Reading a minibinder's interface with TonB

The target is the energy transducer TonB from Niabella, possibly just one domain of it: MSKKTPLCTSIFLLMSLLYYTNLTAQVSKADTTIFKADSTIYEKVDQKAAYRGSWLNHVQRNLNMRIPVNNGAPYGRYTVVIGFVINTDGSLTDFSKLTDMGYGMEEETIRVIKKSGRWIPALLNEKAVRSYRKQSLTFLINRM

The starting design is a 94-residue minibinder: MDIEIVIVPFEDDNGDLSFVLSIRSKDPKARRKFRKLAVKMFKRVKKKFKEKKKDDDDDDDDDDEFFEDEENFNELIKELWKKLFKEFKREEKE

Predicted starting complex, target first:
């Protein structure tokens, strides 16, 4: 490897120095304040994120179970799966519909999860980390 | 008869099977009867679900096997449906 190729090496060193000085200044301030978070999203953690209250009571209180019926869903079994991220401050982001059962069920499930507020974040090596969570609901609809 | 039933079973914070139930009917007596039957059957399904988890002692990392748990869950729910439907038809004849 040529350590001193002509012009290209000098230009890269100058560009790296400019990026390094800007990055170093931000990193120094972040290190001093310790609130710059790791953006990595973890699936395996030491302690999983947790809802602060009773998930049963939250779903029972907030889920509009009539959404699929009101949207004309035939009787049957529908399993909805929603993915989302719990951030280090407990906020919820990055919602995705992992299923497409339709009839408003995915949207209603997302709404209920969003209404739960902030969660206790996951821990990895005794530090709060961003974690990925899947939540499923199964709607069983019958008419008699 | 016009009874609409929606059941949403799910795994609660303790890993136990829980249920949310919605019944709509113009006949409030039929609604109360079915709710009582549903609660009774949910208790039986919860017990079976807990027994299945206890028998599954393997160190099984389910993150990659989500659908296997879903199949076992679906079988329990299918049994719940079958029993509720049968019991409701018996009560209707009264």
């Amino acid at each position: 490897m040529s350590k001193k190729t002509p012009l290209c090496t000098s230009i890269f060193l100058l560009m790296s120095l400019l990026y390094y000085t800007n990055l170093t200044a931000q990193v120094s301030k972040a290190d001093t304040t310790i609130f710059k978070a790791d953006s990595t999203i973890y699936e395996k953690v030491d302690q999983k994120a947790a809802y602060r209250g009773s998930w049963l009571n939250h779903v029972q209180r907030n889920l509009n179970m009539r959404i699929p019926v009101n949207n004309g869903a035939p009787y049957g079994r529908y399993t909805v799966v929603i993915g989302f991220v719990i951030n280090t401050d407990g906020s919820l982001t990055d919602f995705s519909k992992l299923t497409d059962m339709g009839y408003g069920m995915e949207e209603e499930t997302i709404r209920v999860i969003k209404k739960s507020g902030r969660w206790i974040p996951a821990l990895l090596n005794e530090k709060a980390v961003r974690s990925y969570r899947k939540q499923s609901l199964t709607f069983l609809i019958n008419r008699m | 008869m016009d009874i609409e039933i929606v059941i949403v079973p799910f795994e609660d914070d303790n890993g136990d099977l829980s249920f949310v139930l919605s019944i709509r009917s113009k006949d409030p007596k039929a609604r109360r009867k079915f709710r009582k039957l549903a609660v009774k059957m949910f208790k039986r399904v919860k017990k079976k679900f807990k027994e299945k988890k206890k028998d599954d002692d393997d160190d099984d990392d389910d993150d990659d096997e989500f659908f296997e748990d879903e199949e076992n869950f679906n079988e329990l729910i299918k049994e719940l449906w079958k029993k509720l439907f049968k019991e409701f038809k018996r009560e209707e004849k009264e």

The binder's first strand pairs with the target strand around L140 to M144. Its first two strands also lie against target W55, L56, V59, M65 and R66, while its second helix covers L140 to M144. All structures and binding outcomes here are computed from a model's assessment of the interface, not measured. Each trial makes substitutions in the reference, the best design so far.

Q: Trial 1 changes the binder's E to A at position 4 and V to Q at position 20. E4 forms a salt bridge with target R66 and touches V69 and R143; V20 rests on Q60 and M65. Which way does predicted binding move?

A: Sharply downward, and the model cannot place the variant reliably. Losing the charge pair or putting an amide beside greasy M65 could matter, but this trial cannot separate them.

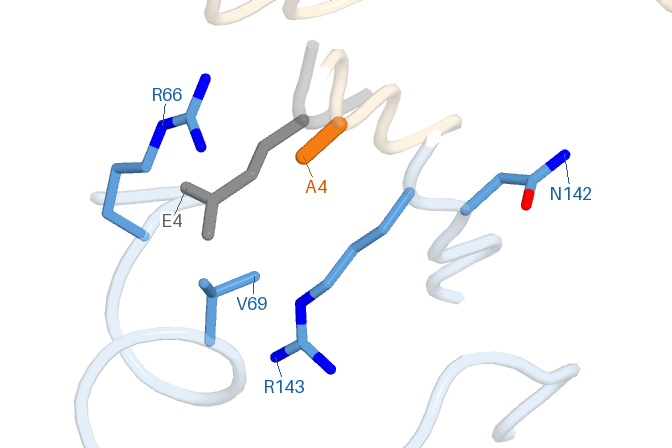
E to A at position 4, overlaid on the earlier pose near R66, V69 and R143, with the old side chain gray, the new one orange and target residues blue. These views use one predicted model apiece and draw its polar contacts as dashes; the description keeps to bonds found in a majority of the models.

Q: Trial 2 changes I to K at position 7. I7 lies against target L140 and shares a backbone hydrogen bond with it. Is predicted binding increased, decreased or unchanged?

A: Greatly decreased, with no dependable pose. Lysine probably brings a charge into a hydrophobic spot, and it favors a strand less than isoleucine does.

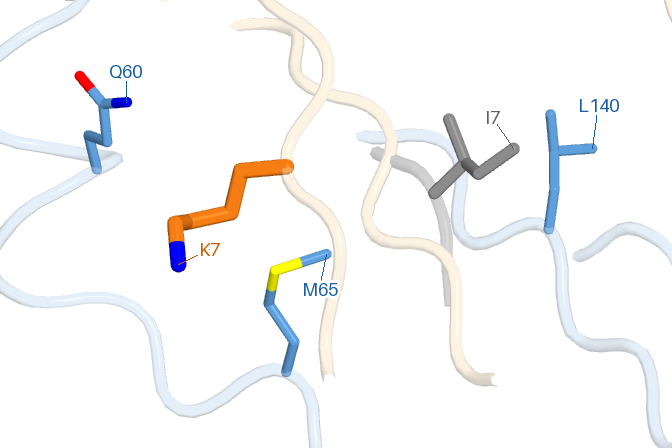
I to K at position 7, overlaid on the earlier pose with target Q60, M65 and L140.

Q: Trial 3 changes D to L at position 13 and V to Q at position 20. D13, in a loop, grazes target G53 and W55; V20 contacts Q60 and M65. True or false: this costs predicted binding?

A: False; it is retained. L13 reaches target W55, W119 and R133. Q20 keeps valine's partners, adds V59 and hydrogen-bonds to the Q60 backbone. Glutamine can thus fit here, which casts suspicion on losing E4 in trial 1, although L13 might be offsetting a cost.

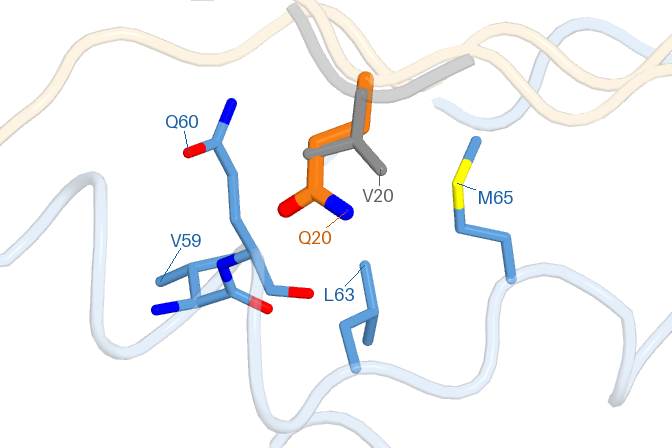
V to Q at position 20 near target V59, Q60 and M65, with the old binder overlaid on the new pose.

Q: Trial 4 changes I to A at position 3 and R to I at position 24. I3 bonds to target M144 backbone to backbone; R24 presses against the like-charged R66. Would ordering this give me a better predicted binder?

A: No, an equivalent one. A3 keeps the backbone bond, and I24 touches target R66 and V69. Any relief from repulsion may be cancelled as binder E4 and S22 lose their polar links to R66.

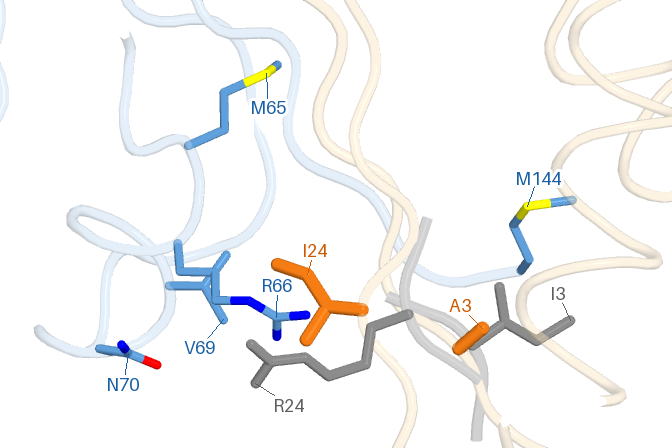
I to A at position 3 and R to I at position 24, with target R66, V69 and M144.

Q: Trial 5 changes I to V at position 7, against target L140, and F to H at position 73, which only brushes T138. What happens to predicted binding?

A: It likely stays put. V7 preserves both the backbone bond and the packing with L140, while H73 makes no lasting contact. Valine, also branched and nonpolar, seems an adequate stand-in for isoleucine.

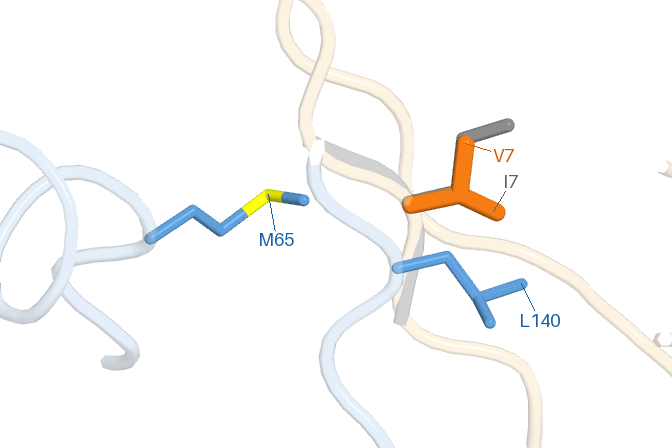
I to V at position 7, with target M65 and L140.

Q: Trial 6 changes V to I at position 8 and I to E at position 23. V8 nestles among target L63, M65, L137 and F139; I23 has no consistent target contact. In which direction does predicted binding go?

A: Steeply downward, leaving the pose uncertain. Isoleucine could crowd the pocket. Alternatively, since neighboring strand residues point opposite ways, position 23 probably faces the binder's core, where a charge could upset the fold. Neither substitution is tested alone.

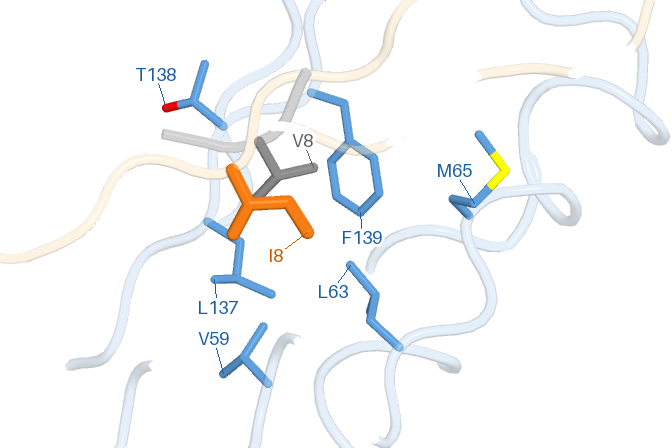
V to I at position 8, among target L63, M65, L137 and F139.

Q: Trial 7 changes D to N at position 13 and L to P at position 21. D13 skims target G53 and W55, and L21 skims M65. Does predicted binding increase, decrease or hold?

A: It decreases greatly, and no trustworthy pose emerges. Proline is the likelier cause, since it lacks the backbone NH that helps hold a sheet together, but the pair leaves this unproven.

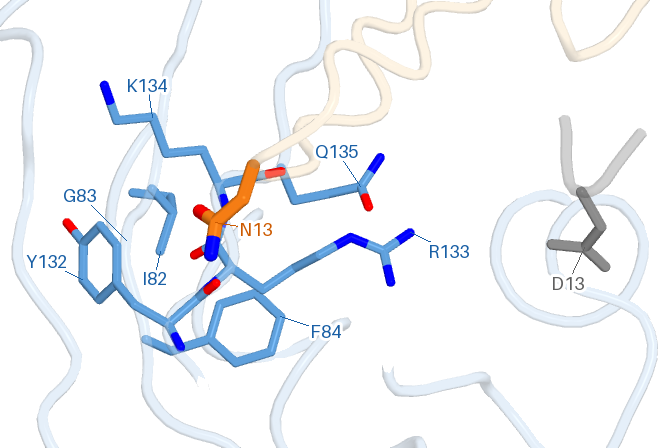
D to N at position 13, overlaid on the earlier pose near target F84, R133 and Q135.

Q: Trial 8 changes D to F at position 13, where aspartate makes only glancing contact with target G53 and W55. True or false: predicted binding suffers?

A: False; it gains a great deal, and this variant becomes the reference. F13 settles against target W55, F84, W119, R133 and Q135. Nearby, binder P9 and E11 gain backbone hydrogen bonds to T138 and Q135, and D12 meets W55, although S22 loses its bond to R66. The ring probably fills an aromatic pocket that aspartate leaves empty, anchoring this end of the strand.

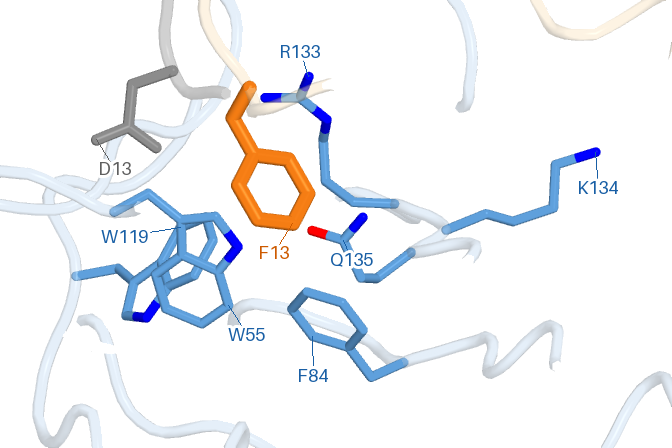
D to F at position 13 among target W55, F84, W119 and R133, with the old binder overlaid on the new pose.

Q: Trial 9 changes V to L at position 20 and F to K at position 85. V20 now touches target V59, Q60 and M65; F85 covers N142 and M144. Is this a better predicted binder to order?

A: No, it is comparable. L20 extends to target L63, while K85 scarcely meets N142 and M144. A gain may balance a loss, or both positions may simply be tolerant.

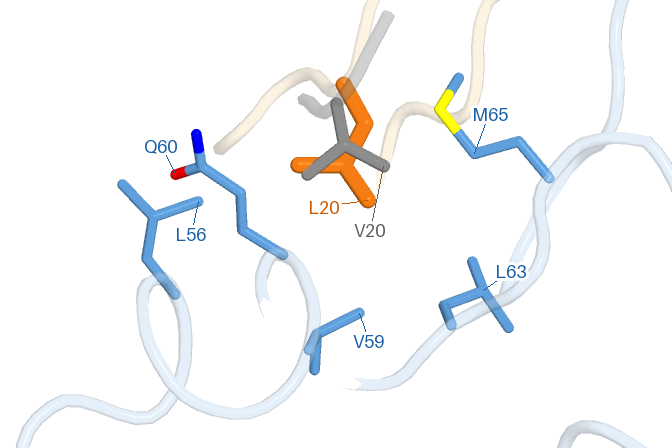
V to L at position 20, with target V59, Q60, L63 and M65.

Q: Trial 10 changes F to L at position 13 and W to L at position 81. F13 occupies the pocket around target W55, F84 and W119; W81 spans L140, I141 and N142. What becomes of predicted binding?

A: It likely goes down. L13 touches target Y51, W55 and W119 but misses F84, R133 and Q135, and L81 keeps only L140. Both leucines cover less than the rings they replace, so either could contribute.

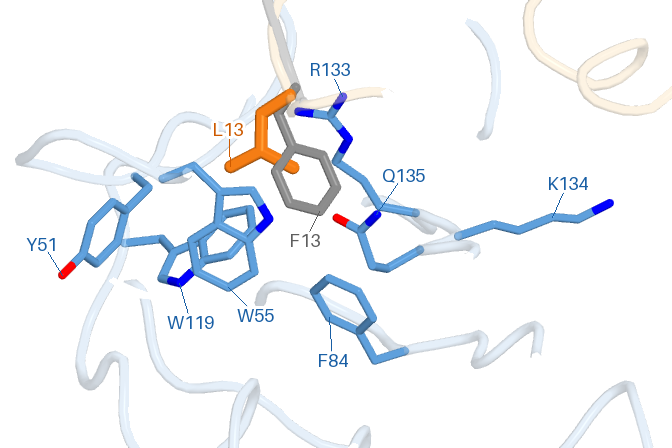
F to L at position 13, with target Y51, W55, F84 and W119.

Q: Trial 11 changes E to Q at position 70, a residue in the second helix with no persistent target contact. Which way does predicted binding shift?

A: Neither way, appreciably. Q70 hydrogen-bonds to target S136, and binder D61 and D63 form salt bridges with K48 and K134, though D63 also nears the like-charged E43. Such polar contacts may do little more than replace bonds to water.

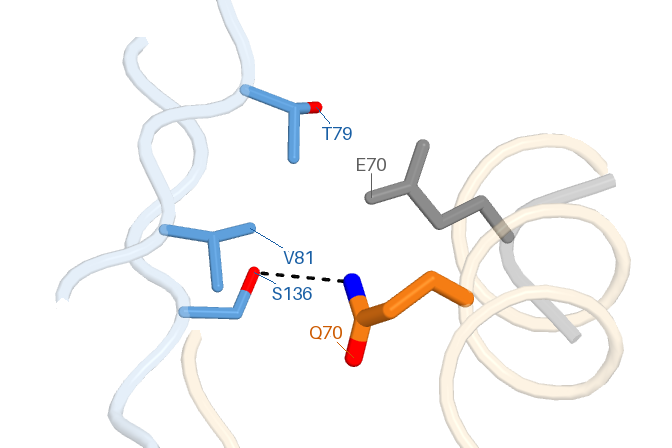
E to Q at position 70, with target T79, V81 and S136.

Q: Trial 12 changes S to H at position 18 and S to N at position 22. In the second strand, S18 touches target L56 and S22 touches M65. Is predicted binding raised, lowered or unchanged?

A: Raised, and the reference now carries both substitutions along with F13. H18 stays on L56, while N22 keeps M65 and both contacts and hydrogen-bonds to R66. The longer amide may reach the arginine more readily, and histidine may cover the leucine better; the credit cannot be divided.

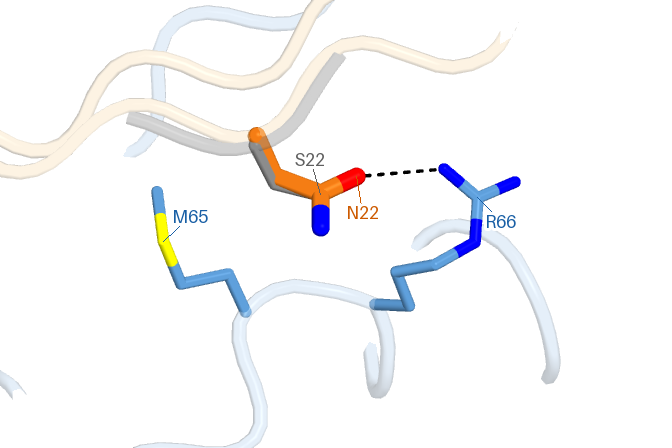
S to N at position 22, with target M65 and R66.

Q: Trial 13 changes P to V at position 9. P9 lies against target T138 and L140, with a backbone hydrogen bond to T138. True or false: some predicted binding is lost?

A: False; it holds about level, although the pose shifts. V9 keeps the backbone bond but gives up the packing, and binder I3 gains contact with M144. The backbone pairing may matter more here than the side chain.

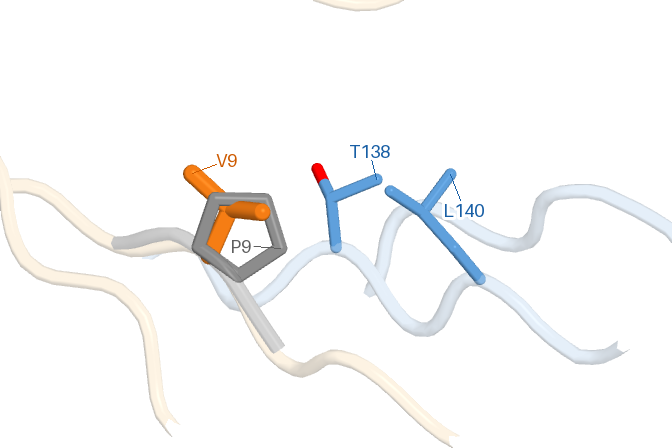
P to V at position 9, with target T138 and L140.

Q: Trial 14 changes D to A at position 12 and F to L at position 13. D12 leans on target W55; F13 fills the aromatic pocket and bonds through its backbone to R133. Would I be ordering a better predicted binder?

A: No, a far worse one. A12 hardly reaches W55, and L13 again sits by Y51, W55 and W119, losing F84, R133 and Q135. Leucine's presence here and in trial 10 suggests it is a poor replacement for the ring, though losing D12 may deepen the drop.

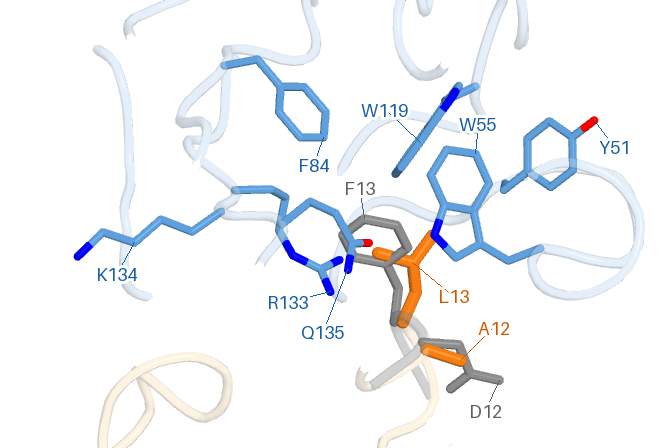
D to A at position 12 and F to L at position 13, with target W55, F84, W119 and R133.

Q: Trial 15 changes E to Q at position 70, now in the reference carrying H18 and N22. E70 still has no regular target partner. What happens to predicted binding?

A: It likely stays where it is. Q70 again bonds to target S136, while binder F66 meets K134 and N74 bonds to T79. Added contacts along this edge appear to count for little.

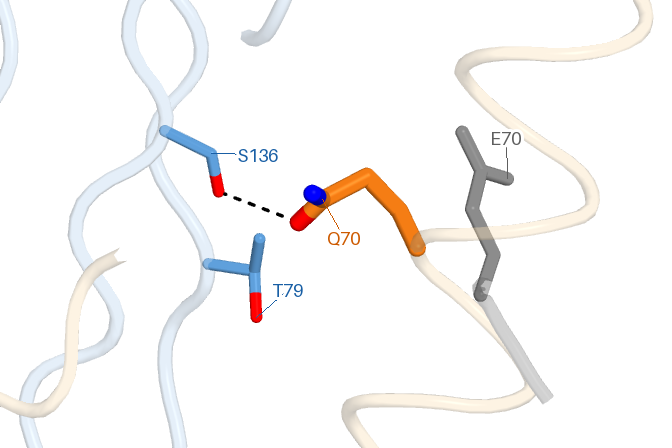
E to Q at position 70, with target T79 and S136.

Q: Trial 16 changes I to Y at position 7, where isoleucine pairs with and rests against target L140. In which direction does predicted binding move?

A: Downward. Y7 retains both interactions, so the contacts do not explain the decline. Given the results with valine and lysine, this position may prefer a compact, branched, nonpolar side chain.

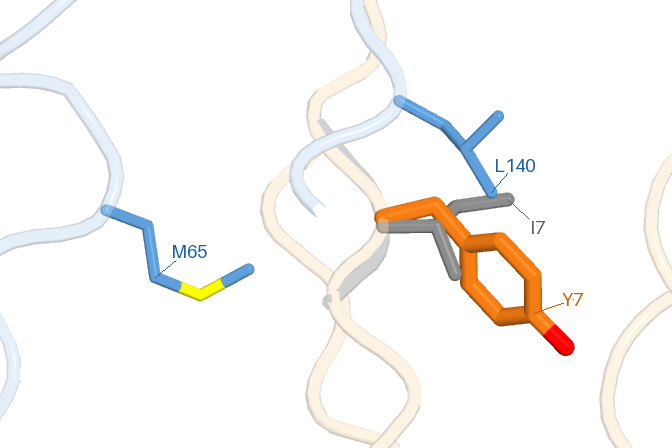
I to Y at position 7, with target M65 and L140.

Q: Trial 17 changes I to A at position 5. I5 has a backbone hydrogen bond to target N142 and side-chain contact with M144. Is predicted binding increased, decreased or unchanged?

A: Essentially unchanged. A5 loses M144 but keeps the backbone bond. The binder's second helix also covers M144, perhaps making the isoleucine dispensable.

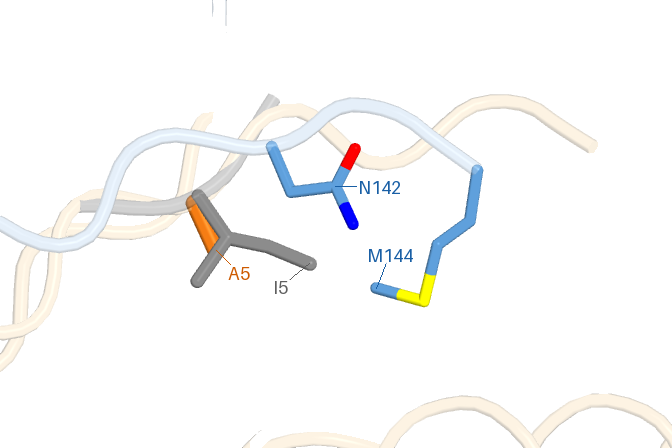
I to A at position 5, with target N142 and M144.

The best design overall comes from trial 12 and carries D to F at position 13, S to H at position 18 and S to N at position 22. Its interface is confidently modelled, and it is predicted to bind far better than the start. Its sequence is: MDIEIVIVPFEDFNGDLHFVLNIRSKDPKARRKFRKLAVKMFKRVKKKFKEKKKDDDDDDDDDDEFFEDEENFNELIKELWKKLFKEFKREEKE

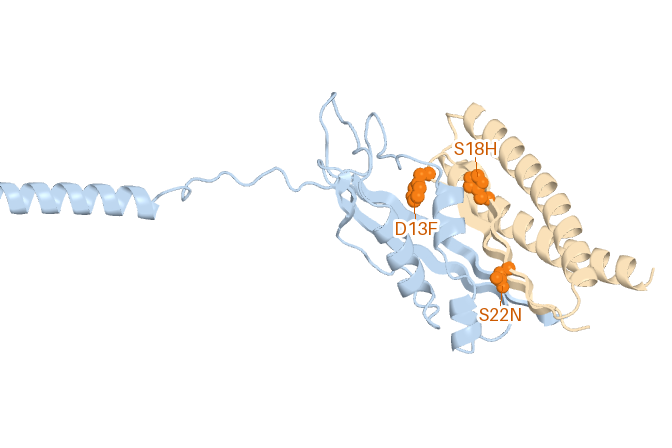
The final complex, with the target pale blue, the binder pale orange and side chains that differ from the start as orange spheres.

The predictions favor a binder strand paired with target T138 to M144 and anchored by phenylalanine at binder position 13, among target W55, F84 and W119. They favor isoleucine or valine at position 7 against L140, and H18 together with N22, facing L56 and R66. Binder V6, V8, F10 and W81 supply hydrophobic packing, and E4 a salt bridge to R66, though none is tested alone. Positions 3, 5, 9, 20 and 70 look more forgiving.

The predictions argue against lysine or tyrosine at position 7. From paired substitutions, they also caution against shrinking F13 to leucine, placing proline at position 21 or putting a charge at position 23. Filling the target's aromatic pocket while keeping the binder's sheet intact is expected to help more than adding polar contacts around the edge.